The starting design is a 94-residue minibinder that sits against a DUF5678 domain-containing protein from Chloroflexota, pairing its second and third strands with strands of the target.

Target sequence: MGLQKIQAETVITLQTDLTQDLKKLAACQRVPPDEIVTIALRRYMRQLQEQKIQKEAKSFRAMHTELVKQYQGQVVAIHEGQVVDHDEDFTALHRRVRKRFGHTAVLLRRVGPDPERVLTFRSPRFERGGA

Starting binder sequence: DEIRFRIPFMPPDEIAERIAAALMARGYATVTIRINGEYAAAFPDDDPAGGSGARVEFDVEAQAPDEDEPIPVPVFLRYDEETDTFTVTLRFRR

A model of the two together, with the target as the first chain:
Amino acid sequence: MGLQKIQAETVITLQTDLTQDLKKLAACQRVPPDEIVTIALRRYMRQLQEQKIQKEAKSFRAMHTELVKQYQGQVVAIHEGQVVDHDEDFTALHRRVRKRFGHTAVLLRRVGPDPERVLTFRSPRFERGGA
Amino acid sequence: DEIRFRIPFMPPDEIAERIAAALMARGYATVTIRINGEYAAAFPDDDPAGGSGARVEFDVEAQAPDEDEPIPVPVFLRYDEETDTFTVTLRFRR
């Protein structure tokens, strides 16, 4: 027992050929095998998050006409193709959604008149043909 | 070339304003920002220095006053849960 909290151990059995490849890679990289697995799983889980958010974004665009009728000016939380929460205050919504859904990716999107949100900023000190 | 700055946790529209302000301070006349996604997510980055929490994806283009076409500006956004702040890094070619 180290200086850390006591934690539950999880045992995962890998296929033999994968275990052999992992051992070779760990030796080559001079890194413990479990560290390699941890990094790879985090990257894969992040990829799944991105895929989920892309799917939720498609749902948002498909629902946009109806969302404007009900939620214009608000931020909506979309999970599994459905509005699961909403708020005028992005920060309040974000904190509620994080608490409720933990590490599950949930789309937060402000409902404006257009399904895409593009902002243009122009510097007042630059004009063509200036003075 | 790189611009880096730190901001508190804030809505994506406000982050966009800060990005635009930083680029205009460097002499760009027009900044266009598409906000692609606003996440209540989820996992830490696999970078040991990376944070977890909100993710926001921006497509940023900036146009200098003497140019006819904008350039893309890659944006890197890191969230630090301990300080509840974002570190914003903007990278661009001349």
């Amino acid at each position: 027992m180290g200086l850390q909290k006591i934690q539950a151990e999880t045992v995962i059995t890998l296929q033999t050929d994968l275990t052999q490849d992992l051992k070779k890679l760990a030796a080559c990289q001079r890194v413990p095998p479990d560290e390699i697995v941890t990094i790879a799983l985090r990257r894969y889980m992040r990829q799944l998050q991105e895929q989920k958010i892309q799917k939720e974004a498609k749902s948002f665009r498909a629902m946009h006409t109806e969302l404007v009728k009900q939620y214009q000016g608000q931020v909506v939380a979309i999970h599994e193709g459905q509005v699961v929460d909403h708020d005028e205050d992005f920060t309040a919504l974000h904190r509620r959604v994080r608490k409720r859904f933990g590490h599950t990716a949930v789309l937060l999107r402000r409902v404006g008149p257009d399904p895409e949100r593009v902002l243009t900023f122009r510097s007042p000190r630059f004009e063509r043909g200036g003075a | 070339d790189e611009i880096r700055f730190r901001i508190p946790f804030m809505p994506p529209d406000e982050i966009a304003e800060r990005i635009a302000a930083a680029l205009m301070a460097r002499g760009y006349a027009t900044v266009t920002i598409r906000i692609n996604g606003e996440y209540a997510a989820a996992f830490p980055d696999d970078d040991p220095a990376g944070g977890s929490g909100a993710r926001v994806e921006f497509d940023v283009e900036a146009q200098a006053p003497d140019e006819d076409e904008p350039i893309p500006v890659p944006v890197f956004l890191r969230y630090d849960e301990e300080t509840d702040t974002f570190t914003v890094t903007l990278r661009f070619r001349r």

The binder's second strand runs along target residues Arg117 to Ser123, while its first helix covers target Phe121. Its third strand pairs with target Val106 and Leu108, and nearby loops reach the target helices bearing Gln49 and Phe90. However plausible they look, all structures and binding effects described here are computed predictions, not measurements.

Round 1 puts glutamate in place of binder Pro12, lysine in place of Met24, aspartate in place of Ala42 and asparagine in place of Asp84. The variant ranks worse than the starting design and cannot be placed reliably on the target. Pro12, Met24 and Ala42 originally rest against target Phe90, Phe121 and His103, respectively, so charge may be unwelcome at some of these packing sites.

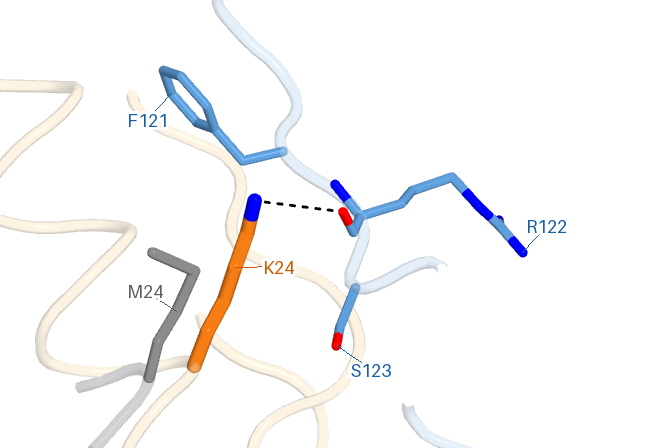
Lysine (orange) in place of binder Met24 (gray), with target Phe121, Arg122 and Ser123 in blue. These views use one predicted model apiece and draw its polar contacts as dashes; the text counts only contacts that most of the models share.

Round 2 tries tyrosine in place of Phe9, glutamine in place of both Ala20 and Met24, and aspartate in place of Glu81. Predicted affinity is lower than at the start, and the binding arrangement is uncertain. One possible cause is that polar glutamines cover target Phe121 less well than the original nonpolar side chains.

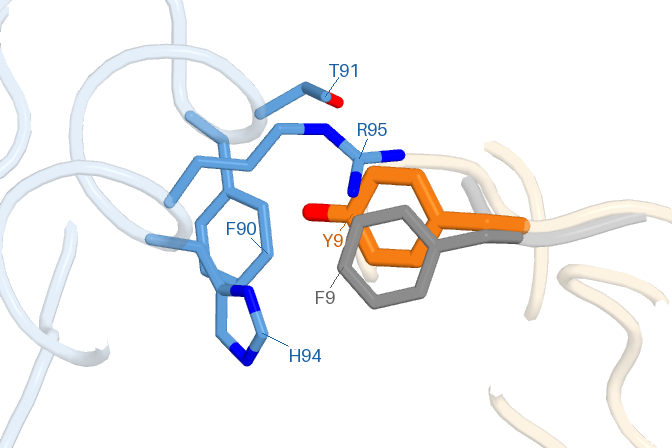
Tyrosine in place of Phe9, overlaid on the earlier pose with target Phe90, Thr91, His94 and Arg95.

In round 3, tyrosine in place of Asp45 and valine in place of Pro65 leave the ranking about the same. Tyr45 gains packing against target Met45, but position 65 leaves target Phe126 and binder Glu38 stops packing against target Leu108. These changes may offset each other, and the starting design remains the current lead.

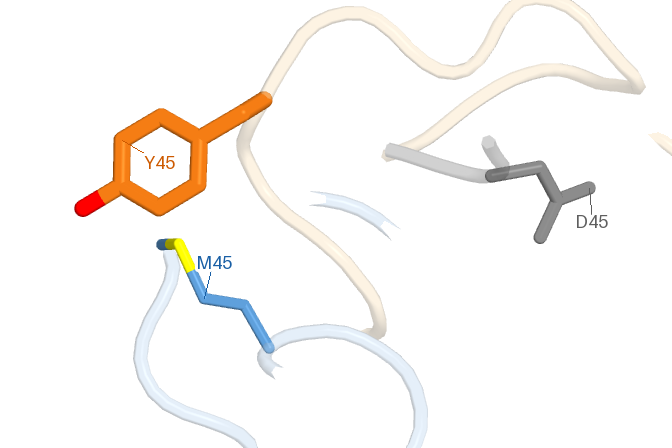
Tyrosine in place of Asp45, with target Met45.

Round 4, with phenylalanine in place of Tyr39 and leucine in place of Gly53, scores about level with the current lead. Tyr39 rests on target Ile53, which Phe39 only grazes, and Leu53 hardly reaches target Arg46. Neither substitution is kept.

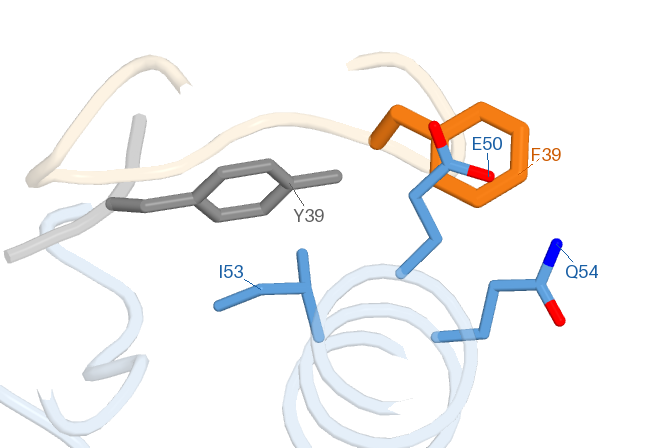
Phenylalanine in place of Tyr39, with target Glu50, Ile53 and Gln54.

Round 5 combines tyrosine in place of Val31, isoleucine in place of Glu38, serine in place of Ala42 and methionine in place of Phe43. Predicted affinity decreases. Tyr31 and Ile38 add packing on target Phe121 and Phe90, respectively, but the binder loop loosens from target Met45, Gln49 and His103. Binder Met24 also loses its packing around target Phe121, perhaps displaced by the tyrosine.

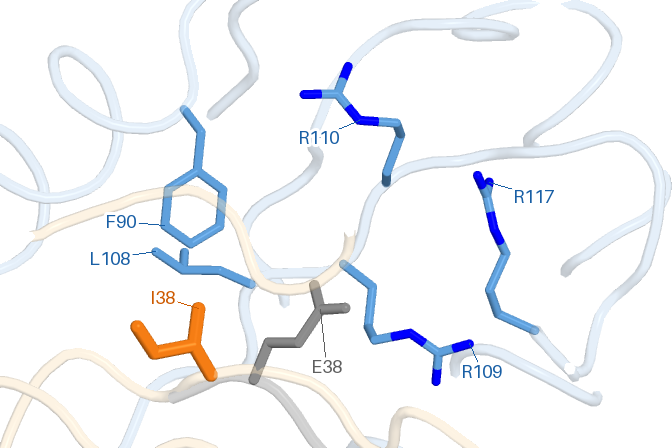
Isoleucine in place of Glu38, with target Phe90, Leu108 and nearby arginines.

Round 6 brings glutamine in place of Thr30, aspartate in place of Glu81 and tryptophan in place of Asp84, and scores below the current lead. Gln30 gains a hydrogen bond to target Arg122, while the salt bridges from Glu81 to target Arg98 and from Asp84 to target Arg95 disappear. Aspartate at position 81 keeps the charge but is probably too short to reach.

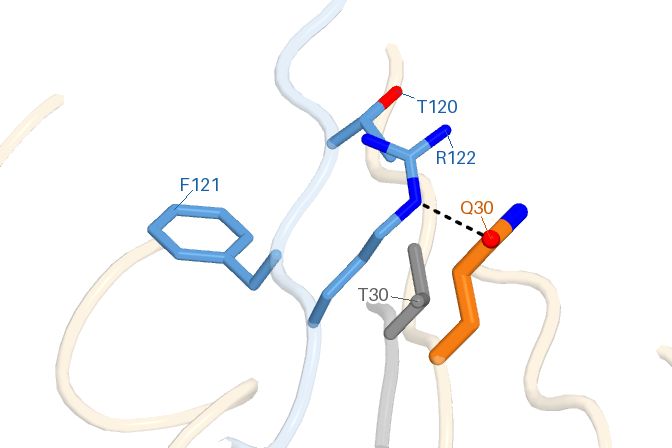
Glutamine in place of Thr30, with target Thr120, Phe121 and Arg122.

Round 7 has threonine in place of Pro11, isoleucine in place of Ala29 and valine in place of Thr32. Predicted affinity is essentially unchanged, and the starting design stays. Ile29 keeps alanine's backbone hydrogen bond to target Ser123, a bond that needs no particular side chain. Position 32 remains peripheral, and Thr11 has less contact with target Phe90 than proline does.

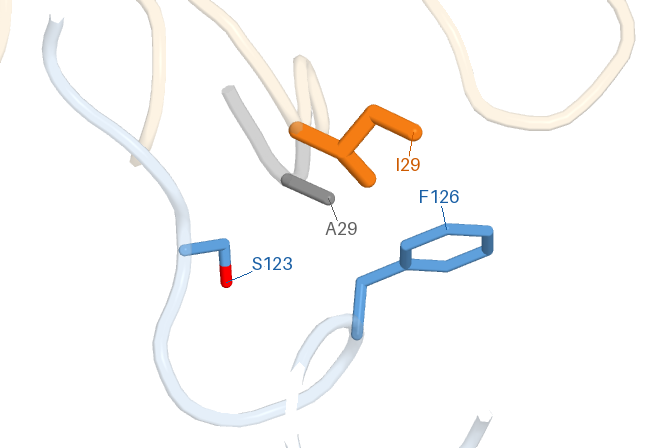
Isoleucine in place of Ala29, with target Ser123 and Phe126.

Round 8 puts glutamate in place of Asp13, arginine in place of Tyr39 and proline in place of Ala42. This variant ranks better and becomes the current lead. Asp13 forms a salt bridge with target Arg117 alone, whereas the longer glutamate also reaches target Arg110. Arg39 preserves the packing on target Ile53 and adds a hydrogen bond to target Gln49, as suits a long side chain with a polar tip. Pro42 gives up a backbone hydrogen bond to target His103 but lies against both that residue and target Arg98, and may stiffen the loop. The individual contributions cannot be separated.

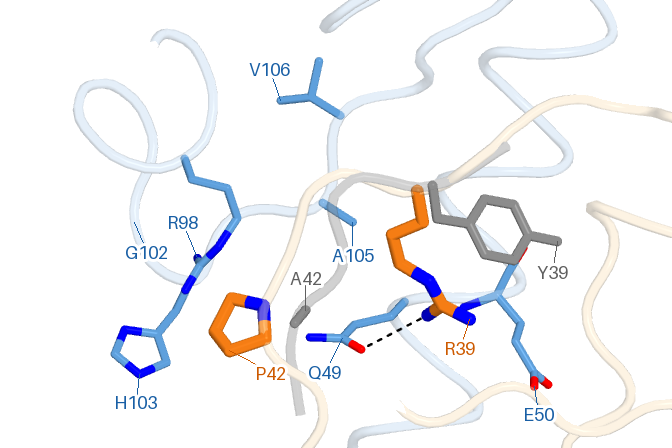
Arginine in place of Tyr39 and proline in place of Ala42, with target Gln49, Arg98, His103 and Ala105.

Round 9 tries tyrosine in place of Phe9, methionine in place of both Glu38 and Pro65, and leucine in place of Pro44. Predicted affinity increases, and all are carried forward. Leu44 settles against target Met45 and Arg46, where proline makes little contact. Met38 keeps glutamate's contacts but offers target Phe90 a nonpolar neighbour, plausibly a better match. On the other hand, Tyr9 lacks phenylalanine's packing on target Thr91 and His94, binder Pro11 and Pro12 leave target Phe90, and binder Glu13 loses target Arg110.

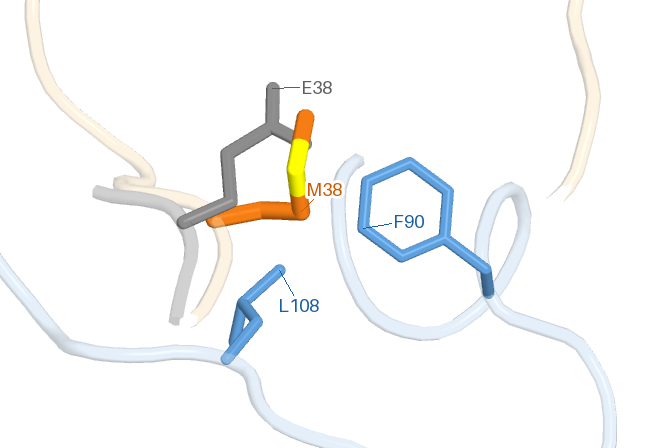
Methionine in place of Glu38, with target Phe90 and Leu108.

With valine in place of Met38 and aspartate in place of both Pro42 and Leu44, round 10 ranks about the same as the current lead and is not kept. Val38 still meets target Phe90. Asp42 forms a salt bridge with target Arg98, which may compensate for the packing on target Met45 that is lost with Leu44.

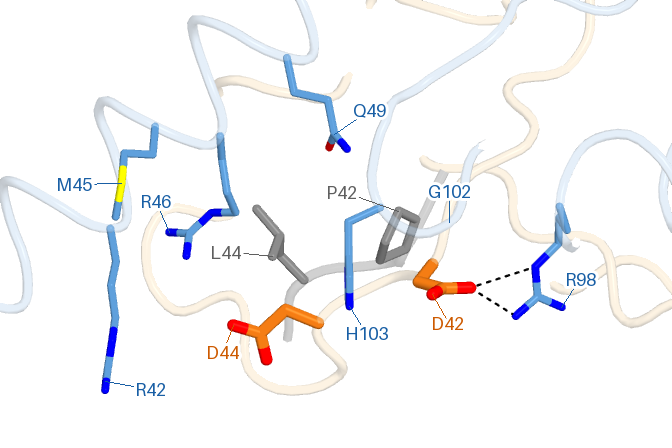
Aspartate in place of Pro42 and Leu44, with target Met45, Arg46, Arg98 and His103.

Round 11 introduces proline in place of Arg34, alanine in place of Pro42 and aspartate in place of Leu44. Predicted affinity is far lower, and no dependable complex emerges. Ala42 and Asp44 each occur in earlier designs that dock, so suspicion falls on Pro34. It cannot reproduce arginine's salt bridge to target Glu116, and proline tends to distort strands.

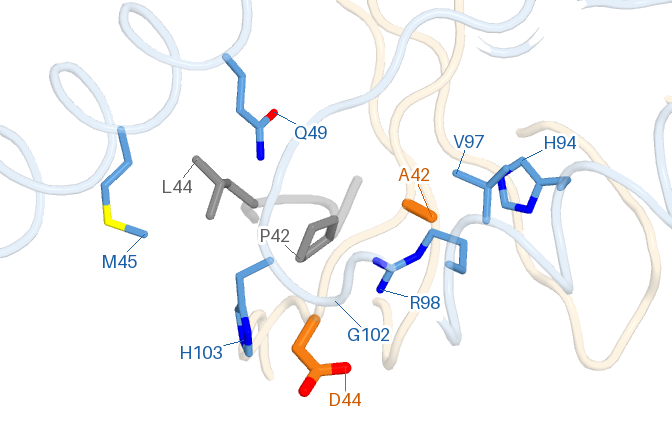
Alanine in place of Pro42 and aspartate in place of Leu44, overlaid on the earlier pose with target Met45, Gln49, Arg98 and His103.

Round 12 puts phenylalanine back in place of Tyr9 and proline back in place of Met65. The result scores above the current lead and replaces it. Phe9 again spans target Phe90, Thr91 and His94, binder Pro11 and Pro12 return to target Phe90, and binder Glu13 recovers target Arg110. Position 65 loses its contact with target Phe126, so the gain more likely comes from position 9, where a hydroxyl may fit poorly. These reversions also leave Met38 and Leu44, as a pair, accounting for the advance since round 8.

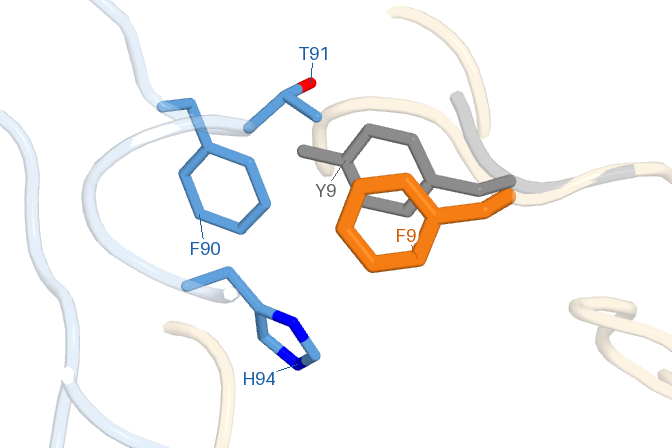
Phenylalanine in place of Tyr9, with target Phe90, Thr91 and His94.

In round 13, isoleucine in place of Ala40 and glutamine in place of Ala41 give a design that ranks far worse. Ile40 keeps the backbone bond to target Val106 and touches target His94 and Val97, but loses alanine's packing on target Leu108. Gln41 lacks alanine's close fit against target Gln49 and Ala105, and binder Arg39 loses its hydrogen bond. The added bulk may shift the strand out of its seat.

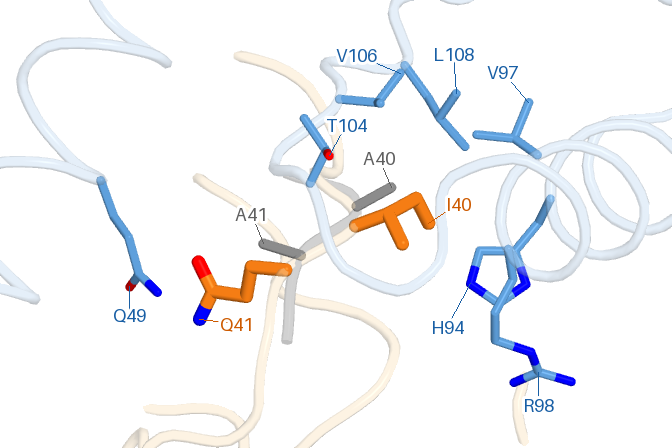
Isoleucine in place of Ala40 and glutamine in place of Ala41, with target Gln49, His94, Val97 and Leu108.

Round 14 combines isoleucine in place of Ala40, asparagine in place of Ala41, tyrosine in place of Phe43 and proline in place of Leu44. It scores below the current lead. Asn41 stays against target Gln49, and Tyr43 takes over from Leu44 on target Met45. However, position 40 again loses target Leu108, and binder Arg39 parts from target Gln49.

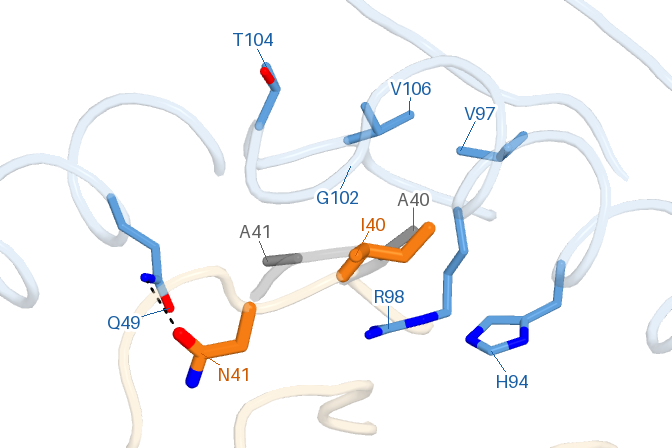
Isoleucine in place of Ala40 and asparagine in place of Ala41, with target Gln49, His94, Val97 and Arg98.

Round 15 tries glutamate in place of Ala40 and serine in place of Ala41, and predicted affinity decreases sharply. Glu40 makes a hydrogen bond to target His94, but the backbone bond to target Val106 and the packing on target Arg98 and Leu108 are gone. Ser41 only brushes target Gln49. The new polar contact seems a poor exchange for strand pairing.

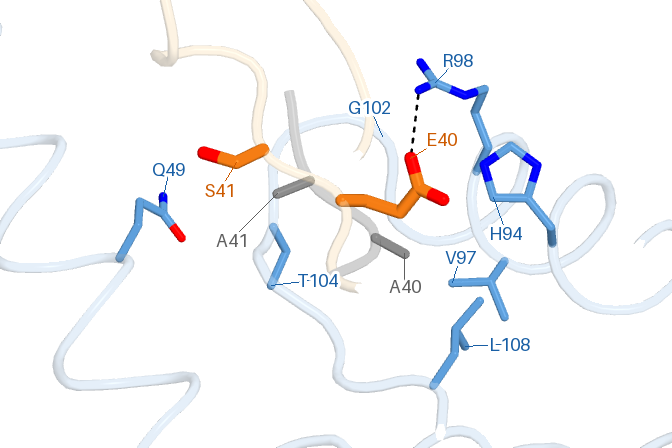
Glutamate in place of Ala40 and serine in place of Ala41, with target Gln49, His94, Arg98 and Leu108.

Round 16 has lysine in place of Arg34, isoleucine in place of Ala40 and glutamine in place of Ala41. It ranks worse than the current lead. Lys34 preserves the salt bridge to target Glu116, while the losses at target Leu108 and Gln49 recur. The setback is smaller than in round 13, which differs only at position 34, so lysine may help in this setting, possibly through added packing on target Glu116.

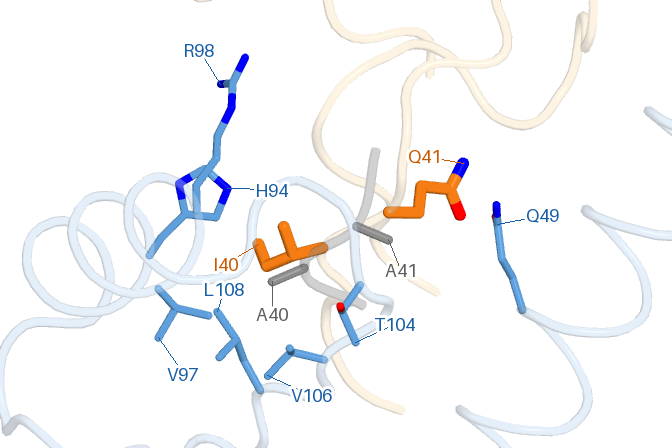
Isoleucine in place of Ala40 and glutamine in place of Ala41, with target Gln49, Arg98, Val106 and Leu108.

Round 17 puts glycine in place of Phe9 and phenylalanine in place of Ile33, and scores far below the current lead. Phe33 retains isoleucine's contacts with target Leu119 and Phe121. Glycine has no side chain to cover target Phe90, Thr91 and His94, and binder Pro11 and Pro12 lose their packing too. The missing ring is the likelier cause, although strain from Phe33 cannot be excluded.

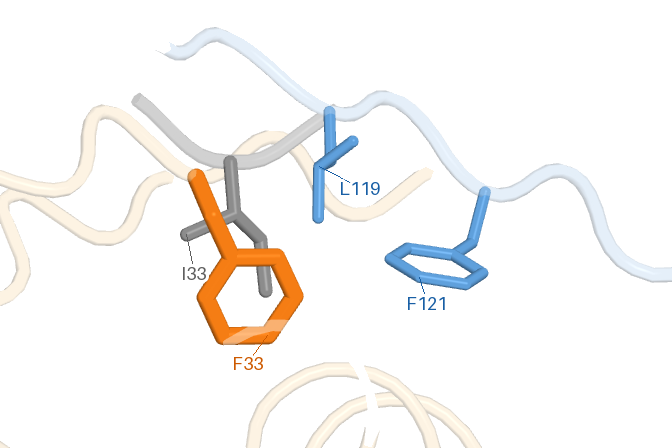
Phenylalanine in place of Ile33, with target Leu119 and Phe121.

The best design overall comes from round 12. It ranks far better than the start, has a confidently predicted interface, and carries Glu13, Met38, Arg39, Pro42 and Leu44 as its substitutions.

Final binder sequence: DEIRFRIPFMPPEEIAERIAAALMARGYATVTIRINGMRAAPFLDDDPAGGSGARVEFDVEAQAPDEDEPIPVPVFLRYDEETDTFTVTLRFRR

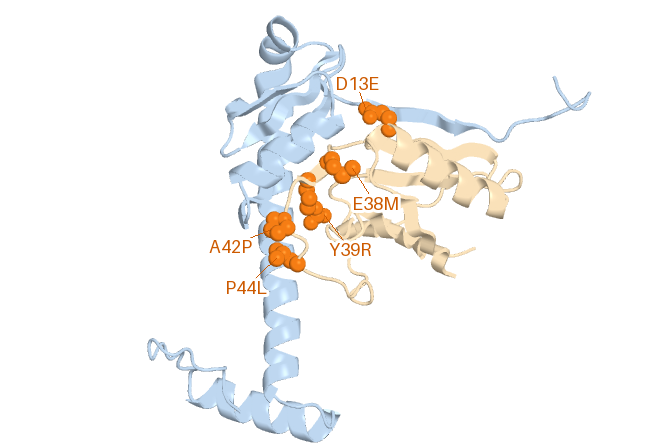
The final complex, with the target pale blue, the binder pale orange and side chains that differ from the start as orange spheres.

The predictions favor a binder that keeps both strand pairings, with positions 29 to 35 along target Arg117 to Ser123 and positions 38 and 40 bonded to target Leu108 and Val106. They favor phenylalanine at position 9 and probably a nonpolar residue at 38 beside target Phe90, with nonpolar cover from positions 20, 24 and 33 over target Phe121. Glutamate at 13, arginine at 39, proline at 42 and leucine at 44 belong to the favored combinations, though none is tested alone. A positive side chain at 34 complements target Glu116, and glutamate at 81 reaches target Arg98.

The changes to avoid, on these predictions, are removing the ring at position 9, putting proline at 34, giving up the salt bridges to target Arg95 and Arg98, and enlarging the alanines at 40 and 41. Those alanines are only ever changed together, but every replacement pair lowers predicted affinity, even when it makes new contacts.